Biochemist: The target is L-fucose mutarotase from Acetobacteraceae: MPQERRCYALDLVADASLIAAYEARHRPGAVWPGILADLNARGIVAMEIWRFGTRLFMIAECEEVQTPPGNVPPVVQRWEAEMDRYQRRLPGTPEGEKWRPMTCIFNLSEHLATPGS

The starting binder is a nanobody, numbered sequentially along its chain: QVQLVETGGGLVQTGGSLRLSCKASGRITLNYNLGWFRQAPGKERDFVAKIRWGSGSTTYADSVKGRFTISRDNASNMVYLLMNNLKPEDTAVYYCAAQDLLKLLLYSGGKFTYWGQGTQVTVSS

Where do they meet?

Structural biologist: The binder's CDR1 and CDR2 loops face an acidic patch around target E4 and E64, while CDR3 reaches target R6, Y8, R42, M58, E97 and W99. All structures and binding effects here are computed and would need confirming by experiment.

Biochemist: If the binder receives N33T, L104Y and L105F, what happens to binding?

Structural biologist: Predicted binding increases. Binder F105 keeps leucine's contacts with target Y8, R42, M58 and W99 and adds L39, I44 and M47, suggesting that the ring fills a hydrophobic pocket better. Binder Y104 extends beyond target E97 to P94 and P101, prolines that suit aromatic packing. Position 33 makes no lasting contact either way. No mutation is isolated, and all three enter the parent sequence.

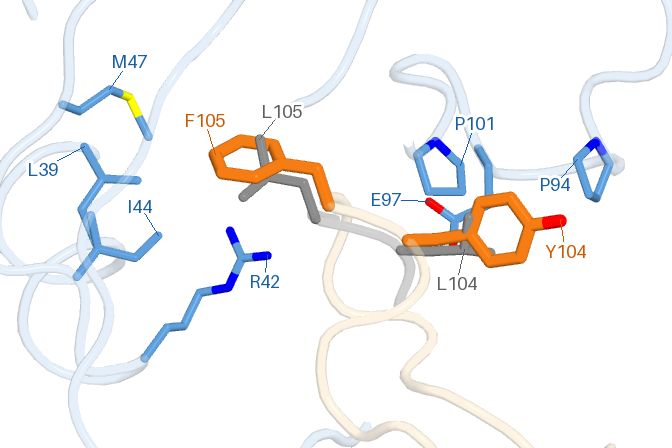
L105F and L104Y near target L39, I44, M47 and P94, with old side chains gray, new ones orange and target residues blue. In every panel, a dashed line is a polar contact in that particular model; the description keeps to bonds found in a majority of the models.

Biochemist: What do L30F, L34I and S55R do to affinity?

Structural biologist: Predicted affinity holds steady, so the parent sequence stays. Binder F30 adds target E63, and binder R55 reaches target Q66, while position 34 remains off the interface. Losses elsewhere, including binder N31's backbone hydrogen bond to target E4, may offset those gains.

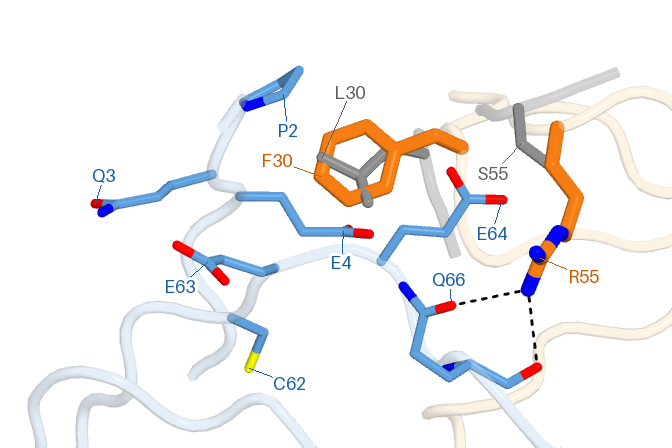
L30F and S55R near target P2, E63, E64 and Q66.

Biochemist: Should Y32L with Y107D and G109H be avoided?

Structural biologist: Yes, predicted binding drops sharply. No reliable pose emerges, so I can only reason from the old contacts. Binder Y107 lies against target R42, N71, V72 and P73, a surface that aspartate may be too small to cover. Binder Y32 and G109 only graze the target.

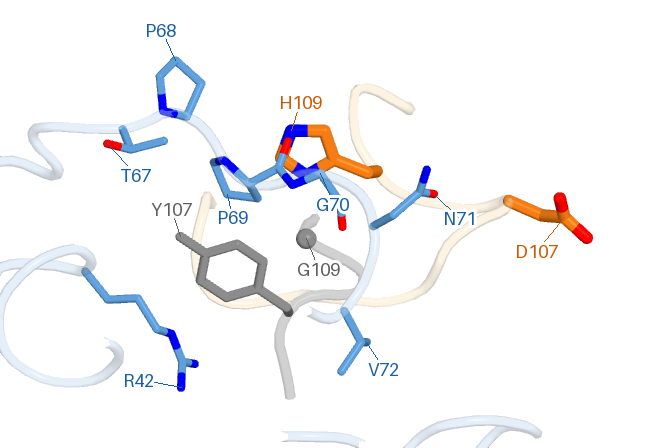
Y107D and G109H overlaid on the parent pose near target R42, N71 and V72.

Biochemist: Do L102F, Y104L and F105L strengthen or weaken the complex?

Structural biologist: They greatly weaken the modelled complex, leaving its geometry uncertain. Both recently gained rings disappear, and phenylalanine may crowd the spot where binder L102 fits against target R6, C62 and V65.

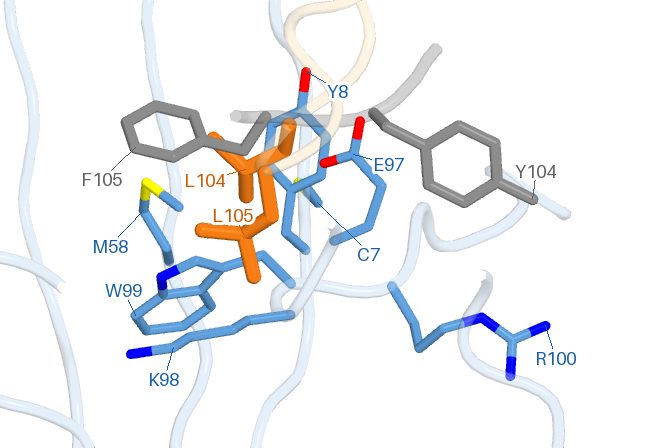
F105L and Y104L overlaid on the parent pose near target Y8, M58 and W99.

Biochemist: Do N31Y, D100E and Y104R improve recognition of the target?

Structural biologist: No, predicted recognition is far worse, with no dependable pose. Binder N31 hydrogen-bonds to target E4 and the backbone of E63 and V65, while binder D100 forms a salt bridge with target R6. Longer side chains could spoil both geometries, and arginine replaces the ring beside the target prolines.

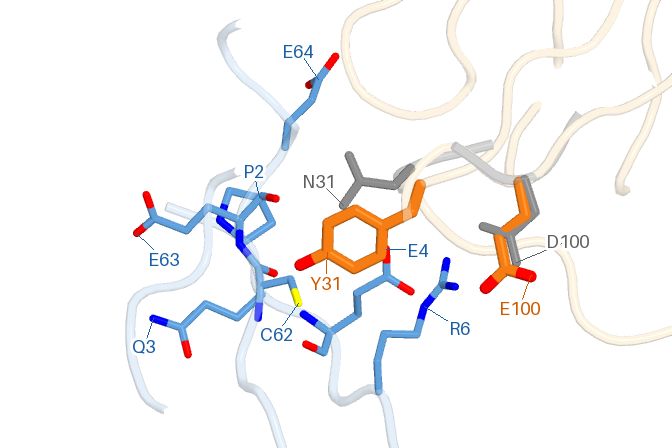
N31Y and D100E overlaid on the parent pose near target E4, R6 and E63.

Biochemist: What happens to binding with L101F, Y104P and Y107F?

Structural biologist: Computed binding falls steeply, and the mutant cannot be placed reliably. Proline removes binder Y104's ring and may distort CDR3. However, binder Y107 also loses its hydroxyl, and L101, which only brushes target P69, becomes bulkier.

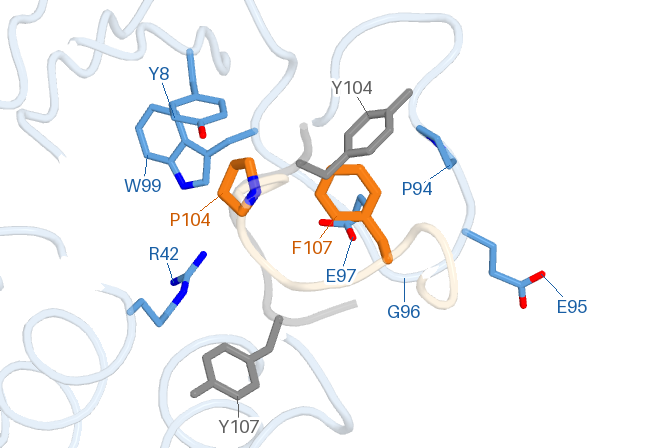
Y107F and Y104P overlaid on the parent pose near target R42, P94 and E97.

Biochemist: What do L30F, Y104L and F105L do to affinity?

Structural biologist: They lower predicted affinity greatly, leaving no clear pose. L30F is tolerated in an earlier mutant, so I suspect the lost aromatic packing at binder 104 and 105.

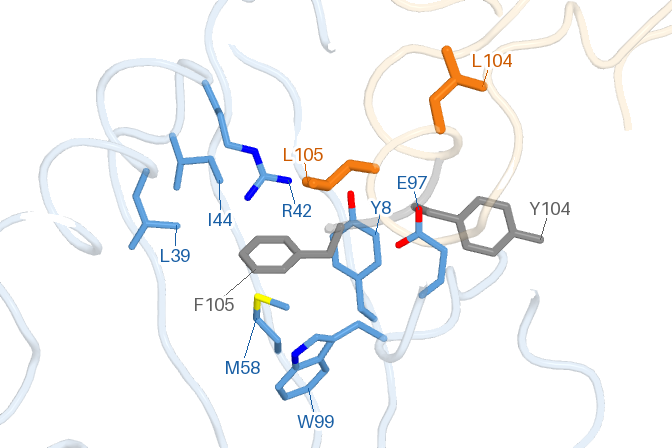
F105L and Y104L overlaid on the parent pose near target L39, I44 and E97.

Biochemist: Should L30F with S55R and G110N be avoided?

Structural biologist: No, predicted binding improves, and this mutant becomes the parent sequence. Binder F30 adds target E63 to leucine's contacts with P2, Q3, E4 and E64. Where serine hydrogen-bonds to target E64, binder R55 forms a salt bridge, matching the patch's negative charge, and also hydrogen-bonds to target Q66. Binder S108 and G109 gain backbone hydrogen bonds to target E97, and S108 another to target G96.

The earlier neutral mutant shares L30F and S55R, so the difference lies in adding G110N or omitting L34I. Neither position touches the target steadily, so direct contacts don't explain it.

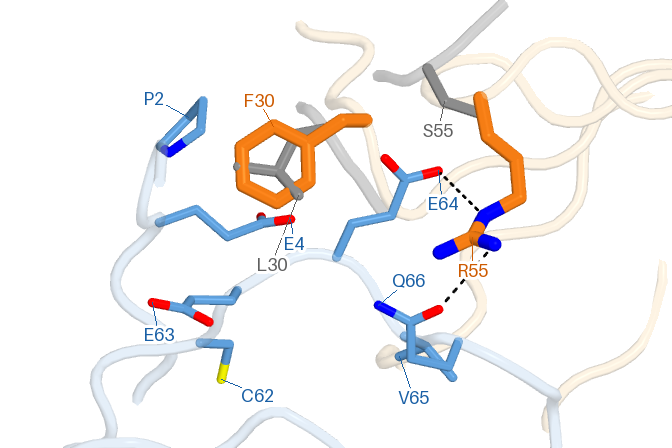
L30F and S55R near target E4, E63, E64 and Q66.

Biochemist: Do R52I, D100W and L106N strengthen or weaken the complex?

Structural biologist: They are predicted to weaken it severely, with no trustworthy pose. Two salt bridges become impossible: binder R52 to target E64, and binder D100 to target R6. Asparagine may also pack less well than leucine against target E80 and E97.

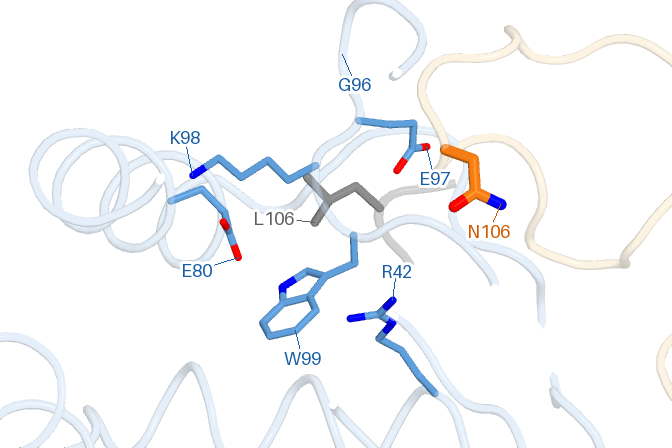
L106N overlaid on the parent pose near target E80 and E97.

Biochemist: Do G54H, Y104R and F105L improve recognition?

Structural biologist: No, computed recognition worsens greatly, and the pose is unresolved. Losing both rings again plausibly loosens CDR3's grip. Histidine could also crowd binder position 54, where glycine just skims target E64.

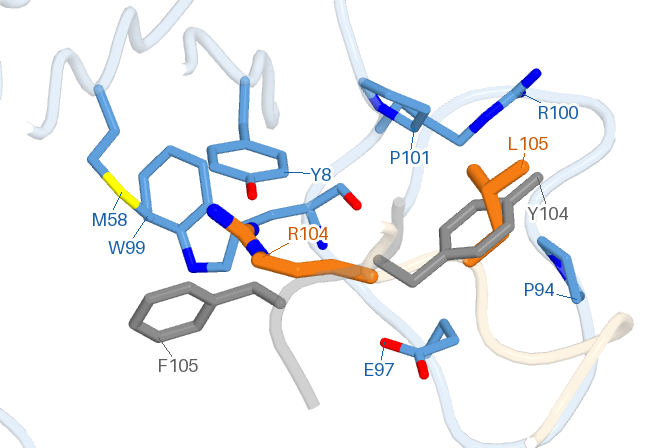
F105L and Y104R overlaid on the parent pose near target Y8, P94 and W99.

Biochemist: If D100T, L101V and Y104W go in, what happens to binding?

Structural biologist: Expected binding decreases sharply, without a credible pose. Threonine lacks the charge to pair with target R6, valine may fall short of leucine's contact with target P68, and tryptophan may be too large for tyrosine's place. Any of these could contribute.

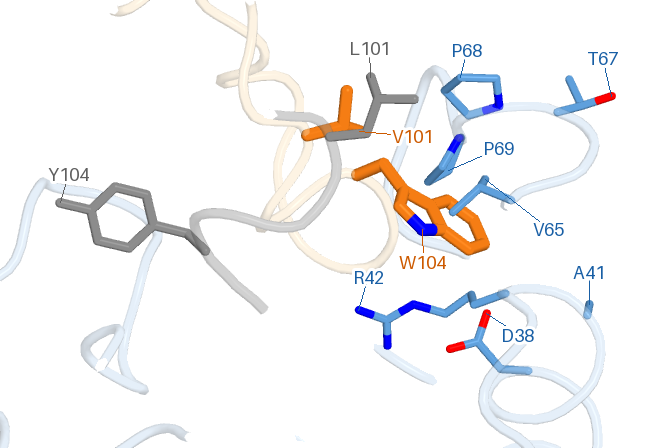
Y104W and L101V overlaid on the parent pose near target R42, P68 and P69.

Biochemist: What do R55I, L102M and Y107F do to affinity?

Structural biologist: They lower modelled affinity a great deal, and placement becomes uncertain. Isoleucine cannot reproduce arginine's salt bridge with target E64. The other mutations look milder, but binder L102 holds target R6 and Y8 through backbone hydrogen bonds, and binder Y107 now rests on target R42 and P69, so small shifts might matter.

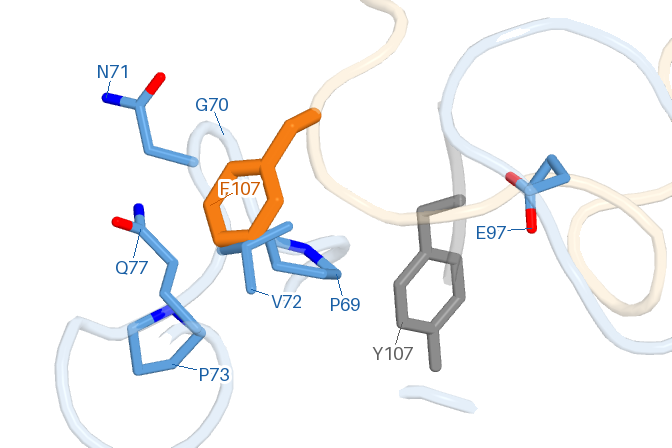
Y107F overlaid on the parent pose near target P69, V72 and E97.

Biochemist: Should F30V with N31D and R55I be avoided?

Structural biologist: Yes, predicted binding drops heavily, with no settled pose. Valine offers less packing surface than phenylalanine. The other mutations add a negative charge and remove a positive one near target E4 and E64, probably causing repulsion.

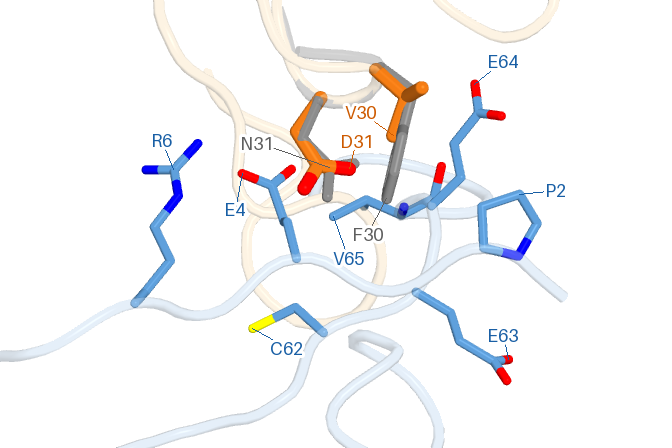
F30V and N31D overlaid on the parent pose near target E4, E63 and E64.

Biochemist: Do T29Y, L102D and L106R strengthen or weaken the complex?

Structural biologist: They weaken the predicted complex drastically, and the new contacts are uncertain. Tyrosine may disrupt binder T29's hydrogen bond to target E4. Both packed leucines become charged, and the cost of burying those charges may outweigh any attraction to target R6 or E80.

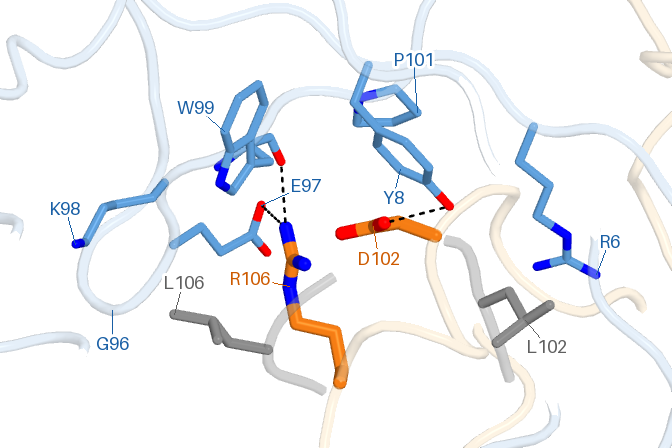
L102D and L106R near target R6, Y8 and E97.

Biochemist: Do L101A, F105L and L106T improve recognition?

Structural biologist: No, predicted recognition is much poorer, without a convincing pose. All three side chains shrink, probably reducing packing against target P68, the hydrophobic pocket and target E80, respectively.

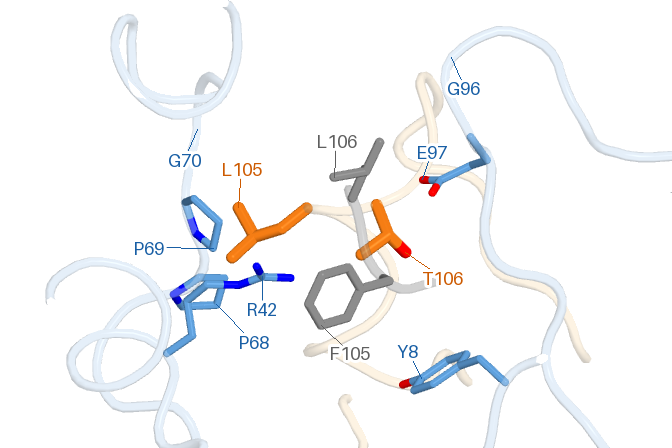
F105L and L106T overlaid on the parent pose near target Y8, R42 and E97.

Biochemist: Which design is best overall?

Structural biologist: The one carrying L30F, N33T, S55R, L104Y, L105F and G110N. Its interface is confidently modelled, and it is predicted to bind far better than the start: QVQLVETGGGLVQTGGSLRLSCKASGRITFNYTLGWFRQAPGKERDFVAKIRWGRGSTTYADSVKGRFTISRDNASNMVYLLMNNLKPEDTAVYYCAAQDLLKYFLYSGNKFTYWGQGTQVTVSS

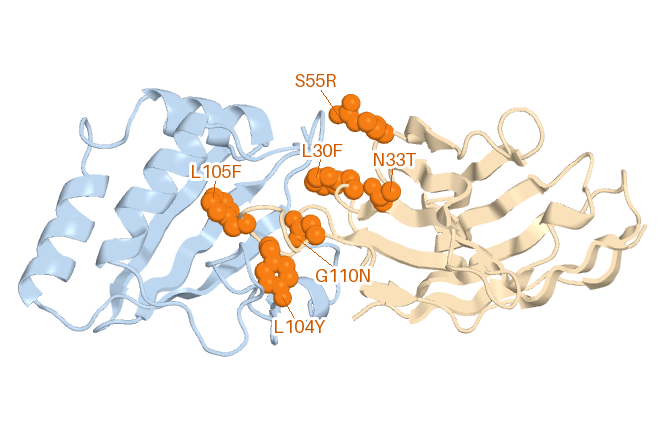
The final complex, with the target pale blue, the binder pale orange and side chains that differ from the start as orange spheres.

Biochemist: What does this target want from a binder?

Structural biologist: The predictions favor phenylalanine at binder 105 for the hydrophobic pocket and tyrosine at 104 against the target prolines, supported by packing from binder L102, L106 and Y107. They favor matched charges too: binder D100 opposite target R6, and binder R52 and R55 around target E64, with binder F30 packing and N31 hydrogen-bonding nearby.

Because the mutations come in groups, these individual roles are inferences. Still, the predictions disfavor combinations that remove the CDR3 rings, break the salt bridges, put charges in place of packed leucines or bring negative charge to the acidic patch.